A tryptophan sits in a loop of our target, a CopG family transcriptional regulator, beside a cluster of cysteines and methionines with acidic residues nearby. This is the site our 88-residue helical minibinder faces.

Target sequence: MSRRPFAFALAGGFLALSSVAWAAEDNTITVYKSPWCGCCELWTEAVEAAGYKVAVHDMEDLSSIKAQAGIPDDMQACHTAVTGGDRKYIIEGHVPLEAVEKMLSERPDIRGIAVPGMPQGSLGMGDDPTAQYTVYTLGQNPADPPVPYLETGQ

Starting binder: LRRLRRQLRQVQRAVRRTKTQIPNYQGEINFNENALRRLLRARRKDRKKIRKTKRAIKRLKELKREKQIELRELKIEVRIVKIMIRNA

Here is the predicted structure of the unmutated complex.
């Protein structure tokens, strides 16, 4: 009975499949932004620095992406991001990392989260921890009104 | 009359959407103007980034102006549809 490939034969194969599934799904964010948006670039850099794998698509007009994502008229911001994996979440605008991480850990039954506009002090807009603005949910039914998800600067 | 009321709601949604886009473009312009001021005050000029930032500001101002025109046209359409509803 050979025991030399003990860790290789069973643990490697089984753990490799499990590790790939979890790491790929939780760690990827695709960002759609205009090439002219410096604050979007800073948001993207902060997300990358936090350990996410980021793919960037520059577009001058994001209207079709936001329509596909079902972003309500009053929730629109300067960039749109989508998480990877089997359960994709929309991240609209200058959403703080705290809210991204809360959403990805809780896996709520929503389409995503949004910060409308460009609140001063939000992530990529000055990064002021005392800045007060609201992160909203985007419900599964696009007709449902957005609901507060996290209040910042509390 | 139902079709006209539906059309009014659709145009009013377009008004709201376009109204949010204008301040977003203004926010991007402000961000880049602040960045340009910092670049121009630096002892060592990053000329490539200065040119890129100037181009971004110019393009963003054009995009904002296009949305301001669209908003004015949508507001006129709201008035026209409201007149059509009154006369129906």
């Amino acid at each position: 009975m050979s025991r030399r490939p003990f860790a290789f034969a069973l643990a490697g194969g089984f753990l490799a499949l499990s590790s790939v599934a979890w790491a790929a799904e939780d760690n990827t964010i695709t960002v759609y932004k205009s090439p002219w948006c410096g604050c979007c670039e800073l948001w993207t850099e902060a997300v990358e620095a936090a350990g996410y794998k980021v793919a960037v698509h520059d577009m001058e007009d994001l209207s079709s992406i936001k329509a596909q994502a079902g972003i309500p008229d009053d929730m629109q911001a300067c960039h749109t991001a989508v998480t990877g994996g089997d359960r994709k979440y929309i991240i609209e605008g200058h959403v703080p990392l705290e809210a991204v991480e809360k959403m990805l850990s809780e896996r709520p039954d929503i389409r995503g989260i949004a910060v409308p506009g460009m609140p001063q002090g939000s992530l990529g807009m000055g990064d002021d921890p005392t800045a007060q603005y609201t992160v909203y949910t985007l419900g599964q039914n696009p007709a449902d009104p957005p609901v507060p998800y996290l209040e910042t600067g509390q | 009359l139902r079709r006209l009321r539906r059309q009014l709601r659709q145009v009013q949604r377009a008004v709201r959407r376009t109204k949010t886009q204008i301040p977003n473009y203004q926010g991007e312009i402000n961000f880049n103007e602040n960045a340009l001021r910092r670049l121009l005050r630096a002892r060592r000029k990053d000329r490539k980034k200065i040119r890129k930032t100037k181009r971004a500001i110019k393009r963003l101002k054009e995009l904002k102006r296009e949305k301001q025109i669209e908003l004015r046209e949508l507001k006129i359409e709201v008035r026209i549809v409201k007149i059509m509803i009154r006369n129906a």

The binder's first helix runs from the target's D73 past C37, C78 and M118, while its second helix meets that tryptophan, W36. Every structure and binding effect here comes from a computational prediction, with nothing measured. Each variant mutates the best design so far and is carried forward only if it improves on it.

## Variant 1: Y25K/E28F

With Y25K/E28F, predicted binding is much weaker. The binder's E28 originally rests against the target's C37, C78 and M118, while Y25 only grazes target E60. The variant cannot be placed reliably. A rigid ring may fit poorly at position 28, but either mutation could be responsible.

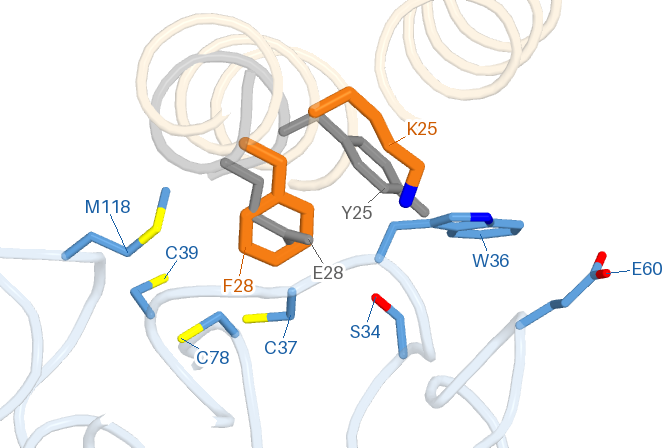
E28F and Y25K near target W36, C37, E60, C78 and M118, with old side chains in gray, new ones in orange and target residues in blue. Only one of the repeated predictions is pictured each time, with dashes for its possible hydrogen bonds; the discussion ignores those that don't recur across predictions.

## Variant 2: R59Y

R59Y underperforms in silico. The binder's arginine does two jobs, lying against target W36 and forming a salt bridge with target E60. Tyrosine cannot supply that positive charge, which may matter, though the modelled complex is too uncertain to show what it does instead.

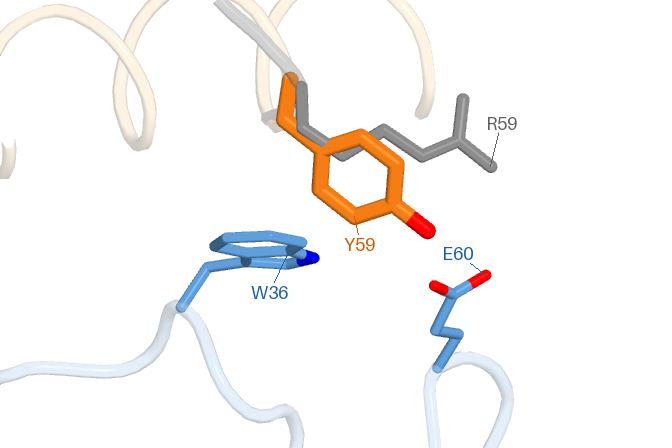
R59Y beside the target's W36 and E60.

## Variant 3: F31A/L63V

F31A/L63V is predicted to destabilize the complex severely. The binder's F31 covers the target's G38, C39 and L42, whereas L63 only brushes target W36 and E60. No dependable binding arrangement emerges. Losing the ring's broad hydrophobic surface is the likelier cause, although the mutations are not tested separately.

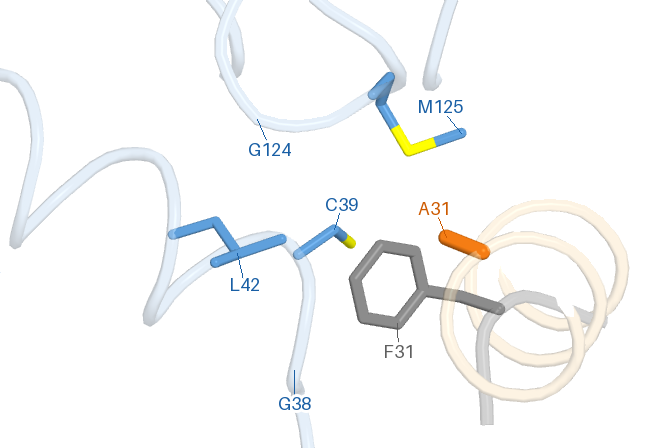
F31A with the target's G38, C39, L42 and M125.

## Variant 4: Y25D/R59K

Y25D/R59K is predicted to bind better and becomes the best design so far. The binder's K59 still leans on target W36 but lacks arginine's salt bridge to E60, and binder D25 makes no lasting contact. Farther away, binder R13 gains a salt bridge to target D73. The contacts at the mutated positions do not explain the gain.

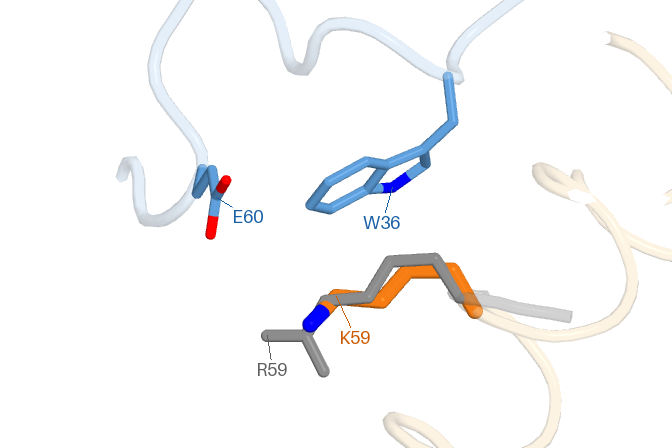
R59K next to the target's W36 and E60.

## Variant 5: E28M

E28M strengthens predicted binding and is kept. In the preceding design, glutamate touches the target's C37 and M118; methionine also reaches C78. Binder N24 settles against target A77 and M118, though binder R13 and R17 lose their salt bridges to D73. A flexible, uncharged side chain plausibly suits this sulfur-rich patch, where burying a carboxylate would be costly.

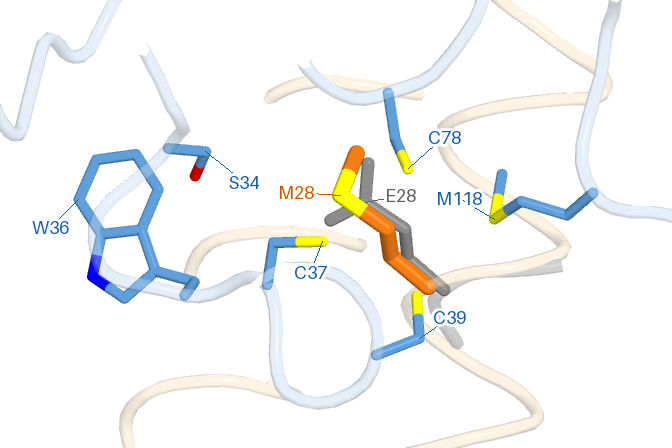
E28M among the target's C37, C39, C78 and M118.

## Variant 6: R17H/K59M

R17H/K59M leaves predicted binding about the same and is not kept. Where binder R17 only skims the surface, histidine hydrogen bonds to the target's S63 and D73, but binder T20 loses its bond to the D73 backbone. Methionine at position 59 contacts target W36 as lysine does. The gains and losses may simply cancel.

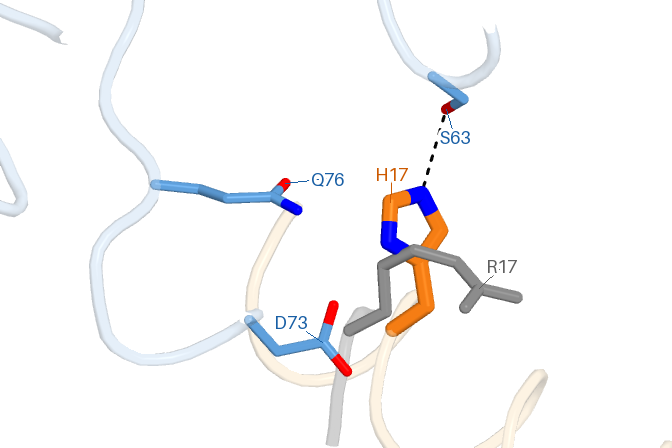
R17H with the target's S63, D73 and Q76.

## Variant 7: K59R

K59R outperforms in silico and is carried forward. Arginine keeps the contact with target W36 and restores the salt bridge to target E60, probably because its longer reach and flat charged tip serve both partners. In hindsight, this suggests that Y25D drove the gain in variant 4.

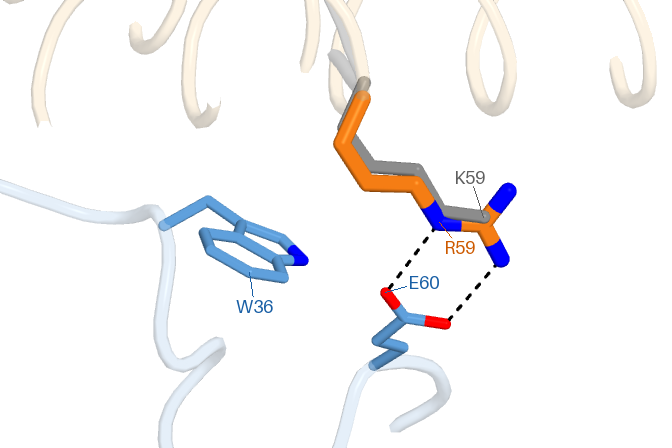
K59R alongside the target's W36 and E60.

## Variant 8: M28E/R38K

M28E/R38K is predicted to bind far worse. Glutamate touches the same target residues as methionine, C37, C78 and M118, while binder N24 loses its packing against A77. Binder position 38 has no persistent contact either way. Together with variant 5, this points to the charge at position 28: identical neighbors can hide very different chemistry.

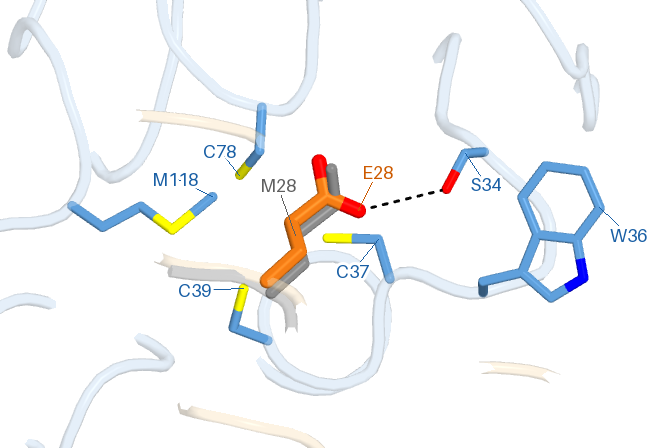
M28E amid the target's C37, C78 and M118.

## Variant 9: T20N/A56V

Predicted binding is far weaker with T20N/A56V. Asparagine preserves threonine's hydrogen bond to the backbone of target D73, and valine, like alanine, meets target W36. However, binder M28 loses target C78, and binder N24 shifts its hydrogen bond from the Q76 backbone to that of A77. The branched valine may nudge the helices out of position, but its effect is not isolated.

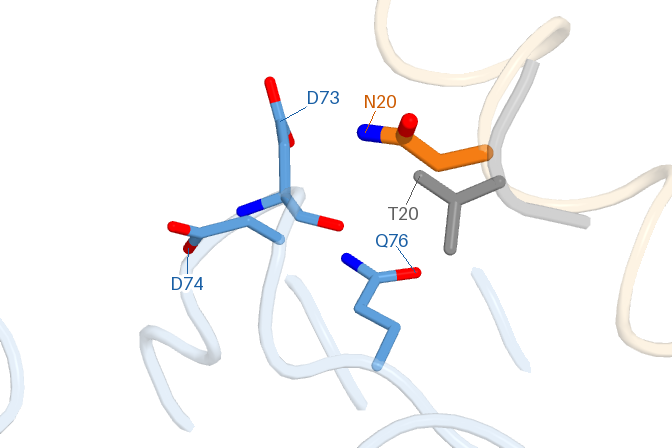
T20N near the target's D73, D74 and Q76.

## Variant 10: M28F/A56L

M28F/A56L underperforms by a wide margin in silico. It adds bulk both where binder M28 meets the target's C37, C78 and M118 and where binder A56 meets W36. Crowding at either spot is plausible, but there is no trustworthy placement to inspect. Phenylalanine at position 28 has now accompanied a large drop twice.

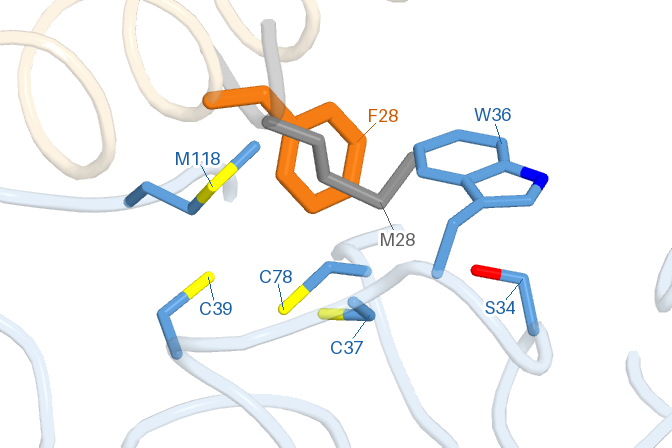
M28F with the target's W36, C37, C78 and M118.

## Variant 11: N24V/R59F

N24V/R59F is predicted to destabilize the complex greatly. Valine sits against the target's A77, C78 and M118 but cannot make asparagine's hydrogen bond to the Q76 backbone. Phenylalanine keeps target W36 and gives up the E60 salt bridge. Both mutations remove a polar interaction, and hydrophobic contact apparently does not compensate.

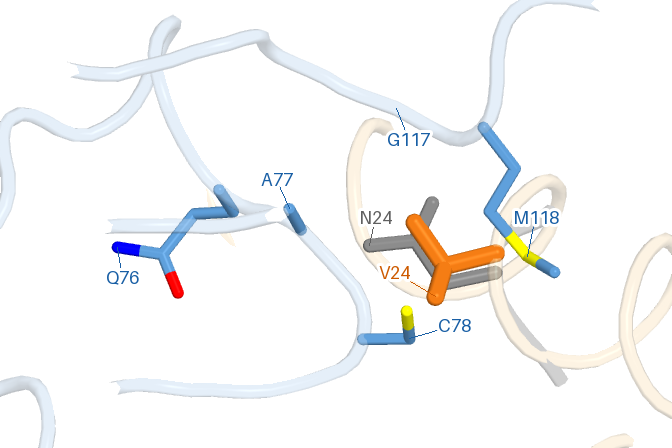
N24V beside the target's Q76, A77, C78 and M118.

## Variant 12: G27T/M28Q

G27T/M28Q weakens predicted binding. Threonine makes fuller contact with target M118 than glycine does, but glutamine misses methionine's contact with target C78. The binder's T20 and N24 also lose their hydrogen bonds to the target backbone. Glutamine may be too polar for the patch, or threonine may displace the helix.

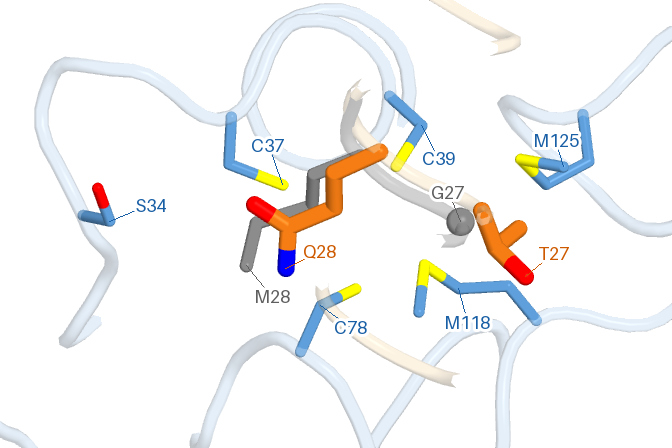
M28Q and G27T near the target's C37, C78, M118 and M125.

## Variant 13: Q10E

Q10E makes no clear difference in silico and is set aside. Neither side chain holds a contact with the target, so the added charge probably lies outside the interface. Binder R17 stops resting on target D73, without evident cost.

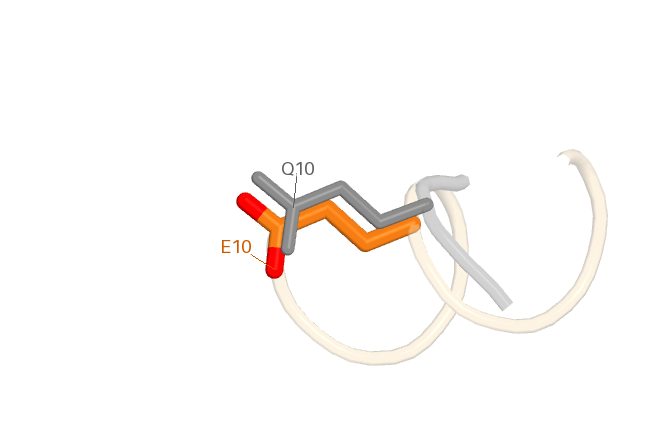
Q10E, with no target residue close enough to be drawn.

## Variant 14: G27Y/F31I

G27Y/F31I is predicted to bind much worse. The binder moves to a different pose: position 31 leaves the target's G38, C39, L42 and M125 for Q68, and position 27 leaves the edge of target M118 for V82 and K88. Tyrosine may not fit where glycine was, or isoleucine may be a poor substitute for the flat ring.

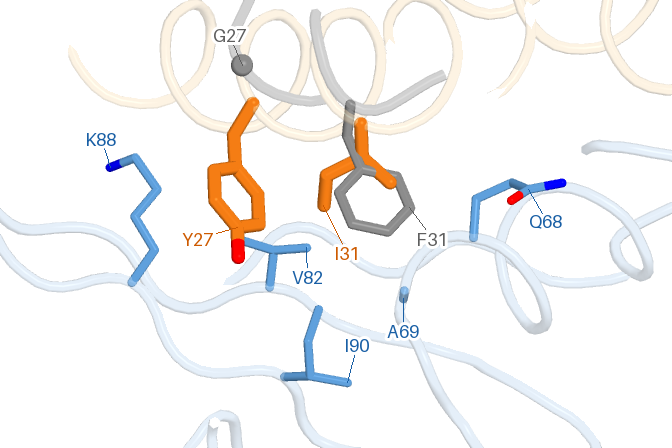
F31I and G27Y, with the old binder laid onto the new pose, near the target's Q68, V82 and K88.

## Variant 15: M28E/N32H

With M28E/N32H, predicted binding weakens sharply. Histidine retains asparagine's hydrogen bond to the backbone of target W36, but glutamate loses target C78, and binder A56 comes away from W36. A charge in the sulfur-rich patch is again the leading suspect, though the larger histidine could contribute.

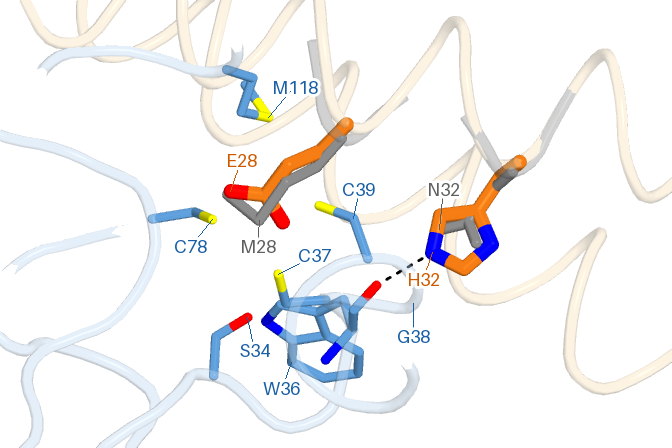
M28E and N32H with the target's W36, C37, C78 and M118.

## Variant 16: T20Y/P23A

T20Y/P23A is predicted to stabilize the complex and is kept. Tyrosine trades threonine's hydrogen bond to the target backbone for packing across D73 and D74, while binder N24 switches its bond from target Q76 to A77. Position 23 only grazes target M118 before and after, but replacing proline with alanine generally steadies a helix. Either mutation, or both, could account for the gain.

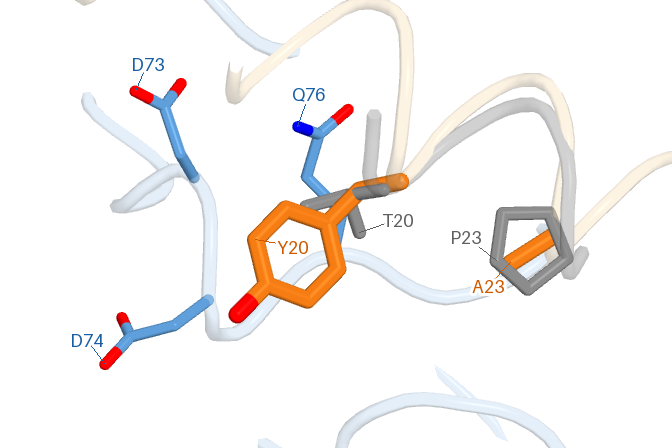
T20Y and P23A near the target's D73, D74 and Q76.

## What this target wants

The best design overall carries T20Y/P23A/Y25D/E28M, with R59 back in place. It is predicted to bind far better than the starting binder, and its interface is modelled with confidence.

Final binder: LRRLRRQLRQVQRAVRRTKYQIANDQGMINFNENALRRLLRARRKDRKKIRKTKRAIKRLKELKREKQIELRELKIEVRIVKIMIRNA

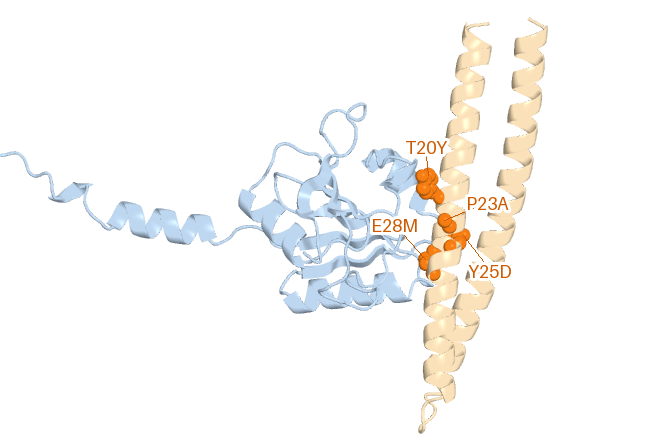
The whole final complex, with the target in pale blue, the binder in pale orange and side chains that differ from the start as orange spheres.

At the center of the interface, the predictions favor hydrophobic side chains of particular shapes: a flexible methionine at binder position 28 against target C37, C78 and M118, and a phenylalanine at 31 over target G38, C39, L42 and M125. At binder position 59 they favor arginine, which engages both target W36 and E60, with binder A56 and L60 also bordering the tryptophan.

Around that core, the favored design uses asparagines at 24 and 32 to hydrogen bond to the target backbone, and R16, R17 and Y20 to meet target D73. It also has alanine at 23 and aspartate at 25, although these, like Y20, appear only in paired mutations.

The predictions argue most directly against glutamate at binder position 28 and against replacing R59. With less certainty, because the mutations come in pairs, they also disfavor glutamine or phenylalanine at 28, extra bulk at 27 or 56, and the loss of N24 or F31.